# A nanobody against the strands and loops of RimM

On the 16S rRNA processing protein RimM, this nanobody covers a set of strands bearing valines and a phenylalanine. Beside them lie the end of a helix, a loop presenting tryptophan and aspartate, and the end of the chain.

Target sequence: MAIFDDLRALYDNGWDASFDYKGQVCGIFPNSVYDIVVVLGDNKFKVSSFDELISLQIKGKTLLEIMSEVEVQYG

Starting nanobody: QVQLQESGGGLVQPGGSLRLSCAASGFTSSISSMSWVRQAPGEGREWVSSIMLHIGFAYYDDSVKGRFTIARDNVKNTLYLLMDSLKSDDTAVYYCTTKEIVRSTGKKVFVWGQGTQVTVSS

Here is the predicted structure of the unmutated complex.
């Protein structure tokens, strides 16, 4: 719930996010509303909408589930 | 306000190398990431590489991964793009860019340099 609102705000306002997940550097980088790069360790994903962003699954977990387990830095 | 100025472009043969520089000035303490974007004649702008400044994490478009390296010199407040194994498809104007917060809205807007030309021709 709170993570969803934070991610919506990031998307709407063009903010970056970063976090450590299981020892790997991860981040969300909106280059535009149609060009968002998500990095999860060695994996890179390009998505073109907020719906695609929240629908990403990595090894059976969504981005929201992963972000709920870590401290996210917005910037 | 953040201002960006690119340099280091030029003419190079395929397989050659160049180092681009981007000098950043103004209120740079508020920026969280910086990027390189390129534009070939008659084409749209294409994202090349970005770096997260606070952790030094770099990421690249697949077309340049393994050939290009993005790096920052925090002392000189300068962003670099080290380009190796250049190909004709790399010919473009290269821009450095960042996002700067508009304090009244909390939204970020893009700041662009004026660009530097890279030409790869045999």
């Amino acid at each position: 719930m709170a993570i969803f609102d934070d991610l919506r705000a990031l998307y709407d306002n063009g903010w970056d996010a970063s976090f450590d997940y299981k020892g790997q550097v991860c981040g969300i980088f909106p280059n535009s509303v149609y060009d968002i790069v998500v990095v999860l360790g060695d994996n890179k994903f390009k998505v073109s909408s907020f719906d695609e962003l929240i629908s990403l699954q990595i090894k059976g977990k969504t981005l929201l589930e992963i972000m709920s387990e870590v401290e996210v830095q917005y910037g | 306000q953040v201002q960006l100025q690119e340099s280091g472009g030029g003419l190079v043969q395929p397989g050659g190398s160049l180092r681009l520089s981007c000098a950043a000035s103004g209120f740079t303490s508020s920026i969280s990431s910086m990027s390189w974007v390129r534009q070939a004649p008659g084409e749209g702008r294409e994202w090349v590489s970005s770096i997260m400044l606070h952790i030094g994490f770099a990421y690249y478009d697949d077309s340049v991964k393994g050939r290009f390296t993005i790096a920052r010199d925090n002392v000189k407040n300068t962003l670099y793009l080290l380009m190796d194994s250049l190909k004709s498809d790399d010919t473009a104007v290269y821009y450095c860019t960042t996002k700067e917060i508009v304090r009244s809205t909390g939204k970020k807007v893009f700041v662009w340099g004026q660009g530097t030309q890279v030409t790869v021709s045999s």

Structures and outcomes alike are computed rather than measured, with each effect resting on a model's assessment of the predicted interface. All mutations are in the binder, whose antigen-binding loops are CDR1, CDR2 and CDR3. Numbering is sequential along each chain and follows no antibody scheme.

## Round 1: lysine 99 to threonine

With lysine 99 changed to threonine, the nanobody is predicted to bind more loosely. In CDR3, Lys99 forms a salt bridge with target Asp16 and hydrogen bonds to the target backbone at Gly14 and Pro30. Threonine is uncharged and probably too short to replace these links, although the variant cannot be placed reliably. The starting design stays.

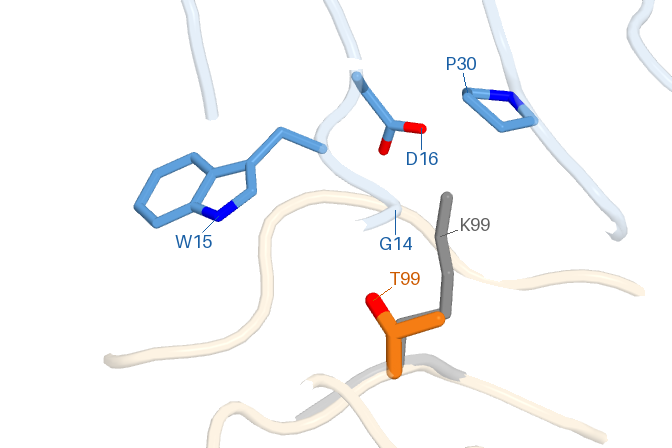
Lysine 99 (gray) to threonine (orange), with the variant laid onto the earlier pose beside target Gly14, Trp15, Asp16 and Pro30 (blue). These views use one predicted model apiece and draw its polar contacts as dashes; the description keeps to bonds found in a majority of the models.

## Round 2: lysine 107 to isoleucine

The result of mutating lysine 107 to isoleucine is poorer predicted binding. Lys107, in CDR3, rests against Asn13 at the end of the target helix. A branched hydrocarbon may suit that polar neighbor less than flexible, charged lysine does, but the variant's position is too uncertain to tell. Lysine is kept.

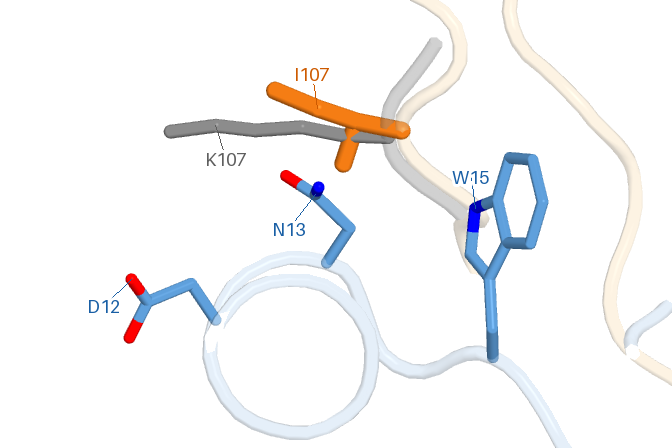
Lysine 107 to isoleucine, near target Asp12, Asn13 and Trp15.

## Round 3: lysine 108 to tyrosine

In short, lysine 108 to tyrosine is expected to worsen binding. This CDR3 lysine shares a backbone-to-backbone hydrogen bond with target Asn13, lies against target Gly14 and Trp15, and hydrogen bonds to the backbone of target Gly75. No dependable arrangement emerges for tyrosine, whose rigid ring may be hard to accommodate. The mutation is dropped.

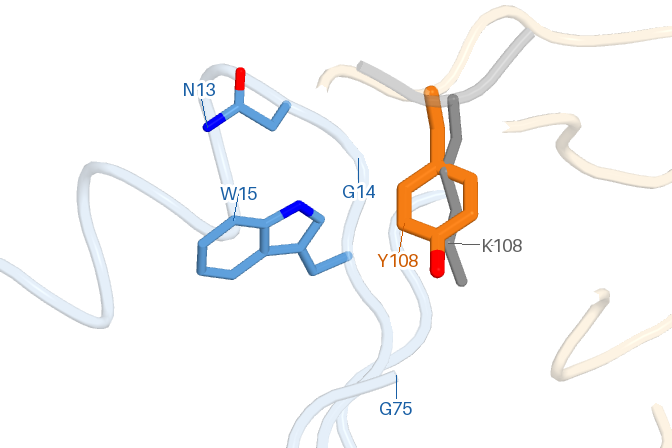
Lysine 108 to tyrosine, with target Asn13, Gly14, Trp15 and Gly75.

## Round 4: lysine 108 to alanine

With lysine 108 mutated to alanine, the model suggests that the nanobody may well bind much as before. Alanine keeps the backbone bond to target Asn13 and the contact with Gly14. It loses target Trp15 and Gly75, and binder Ile101 also leaves Trp15. The long side chain thus seems dispensable, but the starting design remains the best so far.

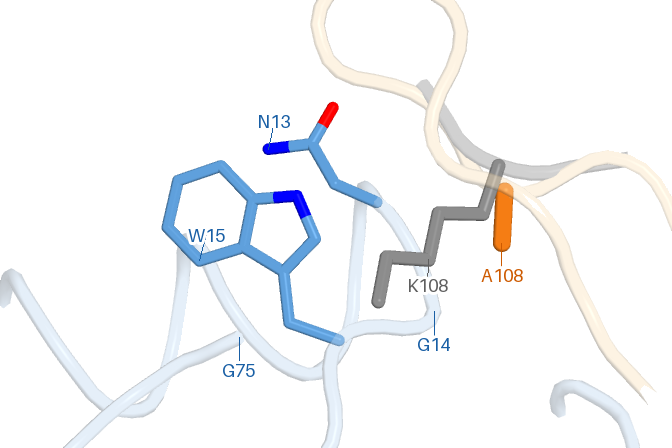
Lysine 108 to alanine, with target Asn13, Gly14, Trp15 and Gly75.

## Round 5: lysine 107 to leucine

As for lysine 107 to leucine, the predicted hold on the target is looser. The complex is too uncertain to show what replaces lysine's contact with target Asn13. Leucine and isoleucine branch differently yet both fare worse, suggesting that lost charge or flexibility matters more than the branch point. Lysine stays.

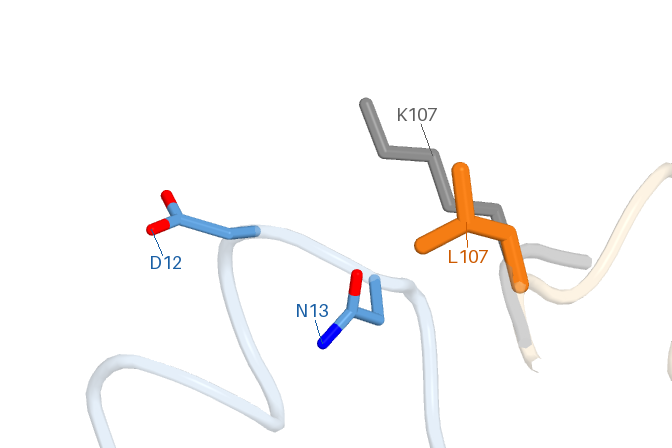
Lysine 107 to leucine, beside target Asp12 and Asn13.

## Round 6: serine 32 to leucine

On balance, serine 32 to leucine leaves predicted binding about the same. In CDR1, serine hydrogen bonds to target Asp16 and the Gly75 backbone, whereas leucine packs against both and against target Ala17. Elsewhere, binder Ser33 gains target Phe29, binder Met52 and Ile55 gain target Val25, and binder Phe57 loses target Val39. Added packing may simply offset lost hydrogen bonds. Serine is retained.

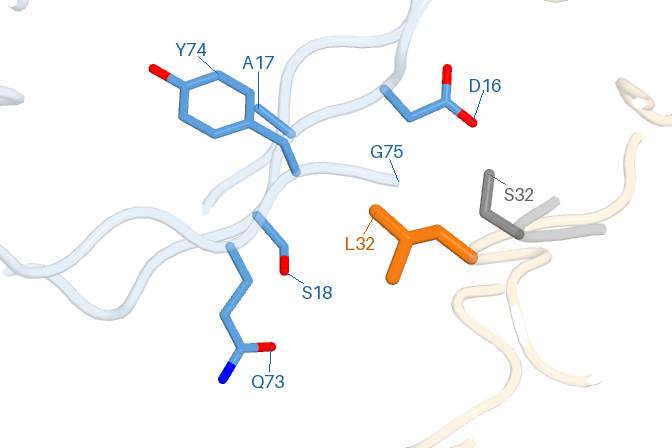
Serine 32 to leucine, near target Asp16, Ala17 and Gly75.

## Round 7: lysine 99 to asparagine

Put briefly, lysine 99 to asparagine is expected to weaken binding. The amide can donate hydrogen bonds, but it has no charge to pair with target Asp16 and less reach toward the target backbone at Gly14 and Pro30. The new contacts cannot be assigned, though the outcome suggests that polarity alone is insufficient. The starting design continues.

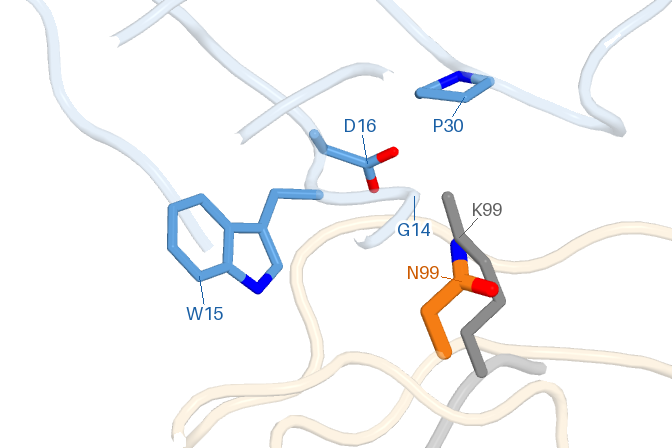
Lysine 99 to asparagine, with target Gly14, Trp15, Asp16 and Pro30.

## Round 8: phenylalanine 57 to isoleucine

With phenylalanine 57 mutated to isoleucine, the nanobody is predicted to bind about as before. The CDR2 ring touches target Val25 and Val39, while isoleucine reaches only Val25. Among other shifts, binder His54 gains a hydrogen bond to target Gln73, and binder Asp61 loses its salt bridge with target Lys46. A smaller hydrophobic group appears adequate, but it is not carried forward.

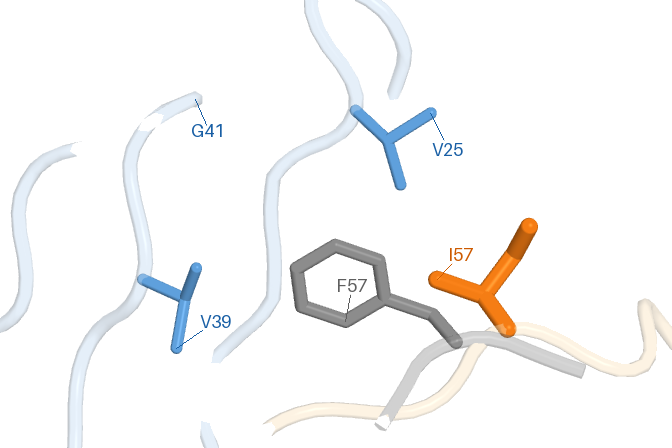
Phenylalanine 57 to isoleucine, with target Val25, Val39 and Gly41.

## Round 9: lysine 99 to tryptophan

For lysine 99 to tryptophan, the computed binding is looser. The model does not settle on a placement for this variant. A neutral indole cannot reproduce the salt bridge with target Asp16, and since small and large replacements alike fare worse, the missing ammonium group is a plausible common cause. Lysine remains.

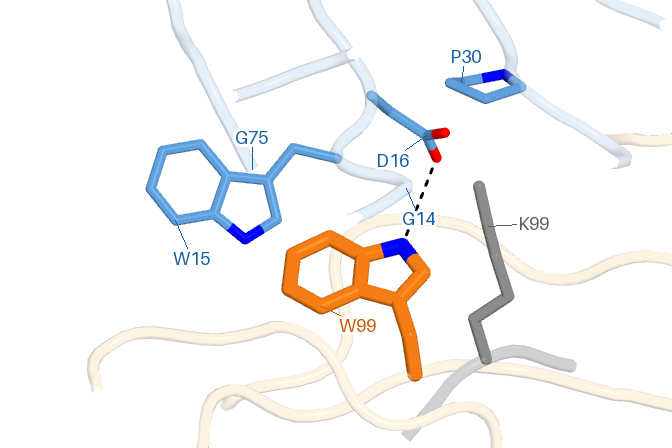
Lysine 99 to tryptophan, with target Gly14, Trp15, Asp16, Pro30 and Gly75.

## Round 10: tyrosine 59 to phenylalanine

The upshot of tyrosine 59 to phenylalanine is improved predicted binding. In CDR2, tyrosine lies on target Phe29, Val37 and Val39. Without its hydroxyl, the ring leaves Val37 and adds target Val25, Cys26 and Gly27. A wholly nonpolar ring may settle more easily on these hydrophobic strands, where burying a hydroxyl would cost it its bonds to water.

Other contacts shift too. Binder Ser50, Met52 and Ile55 now touch target Phe29, Asp16 and Gln73, respectively, while the losses include the hydrogen bond from binder Ser32 to target Asp16. This variant becomes the best design so far.

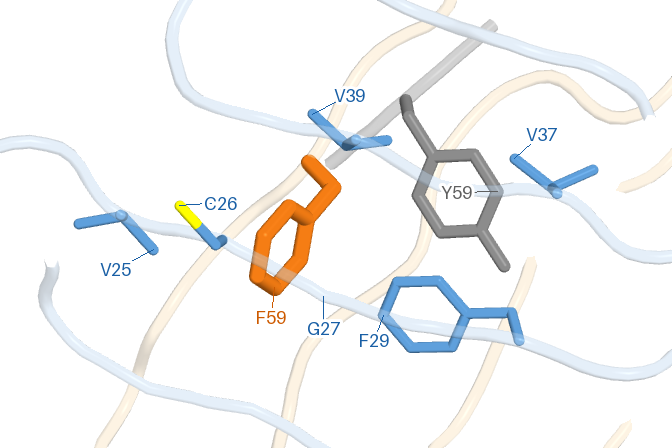
Tyrosine 59 to phenylalanine, with target Val25, Cys26, Gly27, Phe29, Val37 and Val39.

## Round 11: serine 32 to tyrosine, lysine 99 to histidine and lysine 108 to leucine

In sum, serine 32 to tyrosine, lysine 99 to histidine and lysine 108 to leucine are together expected to make binding far worse. The original residues engage target Asn13 through Asp16, Pro30 and Gly75, but their replacements cannot be located with confidence. Histidine is shorter than lysine and mostly neutral, so a lost salt bridge is plausible, although no single mutation can be blamed. All three are discarded.

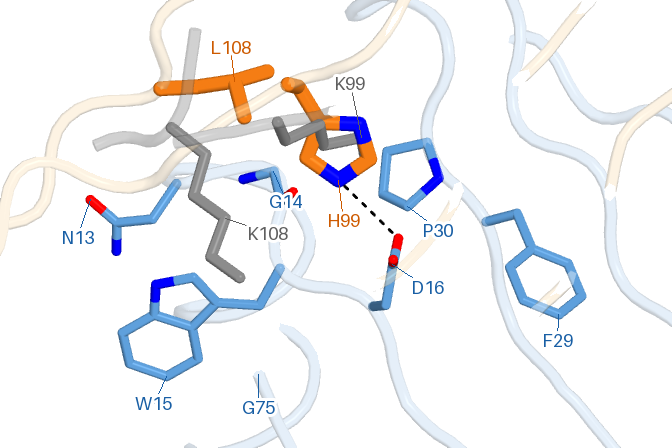
Lysine 99 to histidine and lysine 108 to leucine, near target Asn13, Trp15, Asp16 and Pro30.

## Round 12: serine 50 to leucine

With serine 50 changed to leucine, the modelled nanobody may well bind just as before. Both side chains touch target Phe29 from CDR2, so the added bulk finds no new partner. Meanwhile, binder Trp47, Met52 and Ile55 lose target Val37, Asp16 and Gln73, respectively, which may cancel any benefit of a more hydrophobic contact. Leucine is not adopted.

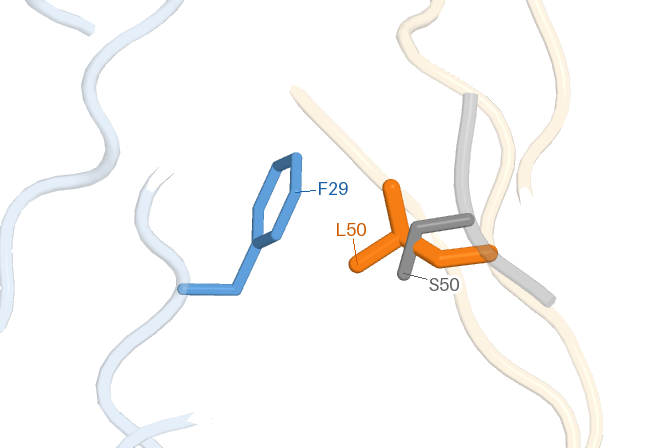
Serine 50 to leucine, beside target Phe29.

## Round 13: phenylalanine 59 to methionine

In the case of phenylalanine 59 to methionine, the nanobody is predicted to bind less tightly. The ring covers target Val25, Cys26, Gly27, Phe29 and Val39, while methionine's contacts are unresolved. Both residues are hydrophobic, so this patch may prefer a flat, rigid face to a flexible chain. Phenylalanine stays.

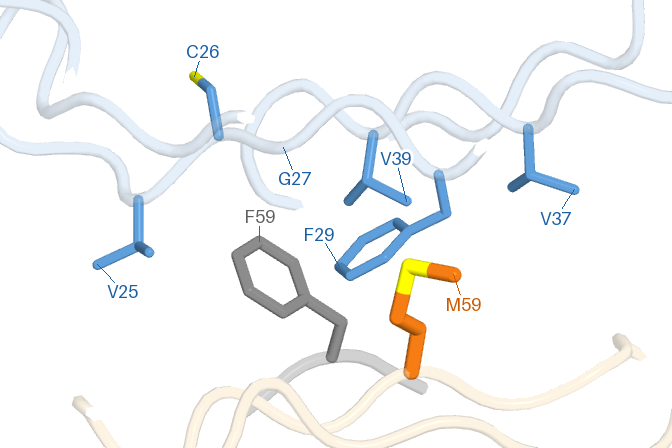
Phenylalanine 59 to methionine, near target Val25, Gly27, Phe29 and Val39.

## Round 14: phenylalanine 59 to tyrosine, lysine 107 to leucine and lysine 108 to alanine

The net effect of phenylalanine 59 to tyrosine, lysine 107 to leucine and lysine 108 to alanine is poorer computed binding. The set restores the hydroxyl on the ring facing the target strands and removes two charges near target Asn13, and it yields no trustworthy geometry. Earlier single mutations cast suspicion on binder Tyr59 and Leu107, but this round cannot separate the three. The best design so far is unchanged.

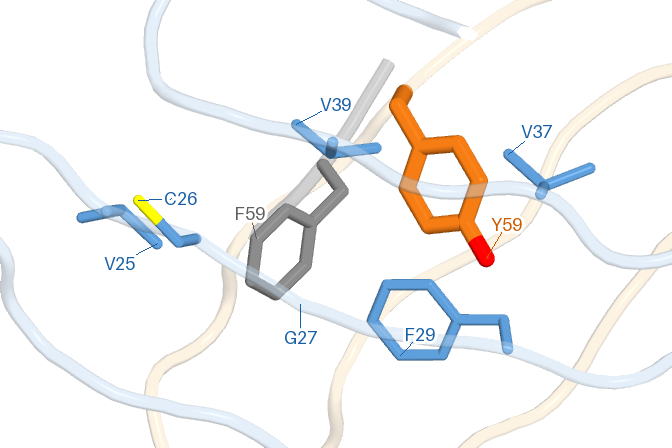
Phenylalanine 59 to tyrosine, near target Val25, Phe29, Val37 and Val39.

## Round 15: lysine 99 to asparagine

In brief, lysine 99 to asparagine, now alongside binder Phe59, is expected to bind far worse. Lysine still ties together target Gly14, Asp16 and Pro30, and the asparagine variant again has no reliable placement. The altered packing on the strands apparently cannot substitute for this charged anchor. Lysine is retained.

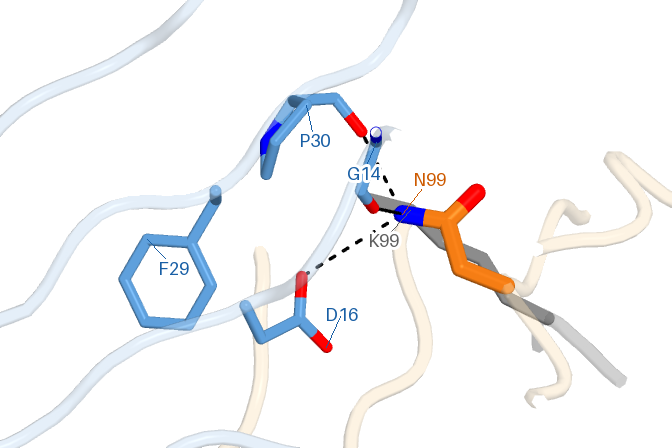
Lysine 99 to asparagine, with target Gly14, Asp16, Phe29 and Pro30.

## Round 16: serine 50 to tryptophan

With serine 50 mutated to tryptophan, the nanobody is predicted to bind more avidly. Serine touches only target Phe29, whereas the indole spans Phe29 and Val37, a reach that leucine lacks. The nanobody also shifts on the target. Its framework Trp47 leaves target Val37 and Lys44 to touch and hydrogen bond with Asn31, and binder Ser32 regains its bond to target Asp16 as binder Met52 loses that neighbor. Both the broader ring and the repositioning may contribute. Trp50 joins Phe59 in the best design so far.

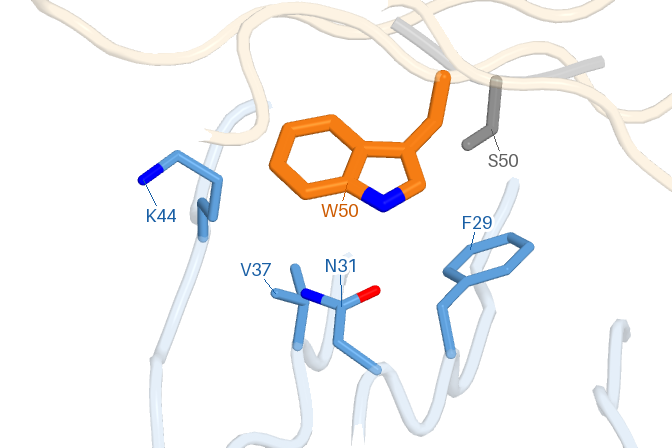
Serine 50 to tryptophan, with target Phe29, Asn31, Val37 and Lys44.

## Round 17: serine 33 to tyrosine, isoleucine 101 to proline and lysine 108 to alanine

As for serine 33 to tyrosine, isoleucine 101 to proline and lysine 108 to alanine, the combination is predicted to bind more tightly. In CDR1, Ser33 offers a hydrogen bond to target Asp16. Tyrosine instead lies against target Asp16, Ala17, Ser18, Phe29 and Gly75, and hydrogen bonds to the Ser18 side chain and the backbones of Ser18 and Gln73. A ring tipped with a hydroxyl seems suited to this partly polar surface.

In CDR3, Pro101 keeps isoleucine's contact with target Trp15. Binder Ala108 gives up the bond to target Gly75, retains target Asn13 and Trp15, and adds Gly14. Elsewhere, binder His54 gains a hydrogen bond to target Ser18, while binder Ser32 loses its bond to target Asp16. Tyrosine changes the contacts most, but the improvement belongs to all three mutations together, and all are kept.

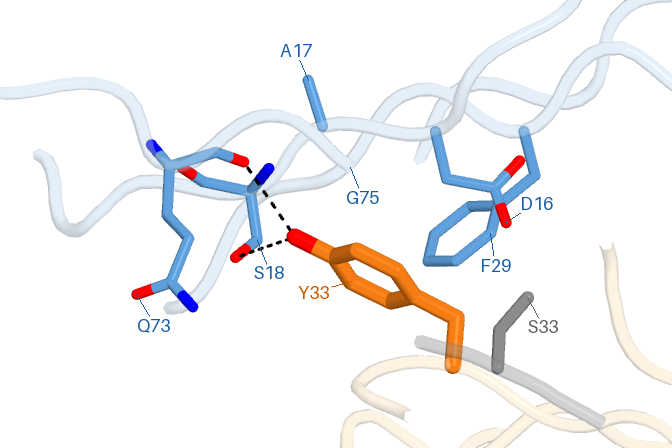
Serine 33 to tyrosine, with target Asp16, Ala17, Ser18, Phe29, Gln73 and Gly75.

## The final design

The best design overall carries serine 33 to tyrosine, serine 50 to tryptophan, tyrosine 59 to phenylalanine, isoleucine 101 to proline and lysine 108 to alanine. Its predicted binding is far better than that of the starting nanobody, although confidence in the modelled interface is only moderate.

Final nanobody: QVQLQESGGGLVQPGGSLRLSCAASGFTSSISYMSWVRQAPGEGREWVSWIMLHIGFAFYDDSVKGRFTIARDNVKNTLYLLMDSLKSDDTAVYYCTTKEPVRSTGKAVFVWGQGTQVTVSS

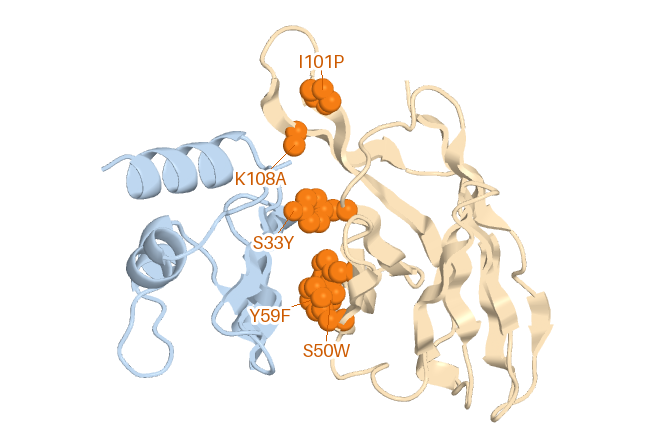
The whole final complex, with the target in pale blue, the binder in pale orange and the side chains that differ from the start as orange spheres.

## What RimM wants from a binder

The predictions favor aromatic faces over the target's Phe29 and neighboring valines: tryptophan at binder position 50 and phenylalanine at 59. Leucine at 50 brings no clear gain, and methionine or tyrosine at 59 does less well. Where the surface turns polar around target Ser18 and Gln73, binder Tyr33 supplies both packing and hydrogen bonds, though it is tested only together with Pro101 and Ala108. Binder positions 32 and 57 appear more permissive, accepting leucine and isoleucine, respectively.

In CDR3, the predictions favor lysine at 99, long and charged, to meet target Asp16 and the nearby backbone, and they disfavor every replacement tried. They also prefer lysine to branched hydrocarbons at binder position 107, beside target Asn13. At binder position 108, the backbone bond to Asn13 persists with either lysine or alanine, while the bulky ring of tyrosine is predicted to be a choice to avoid.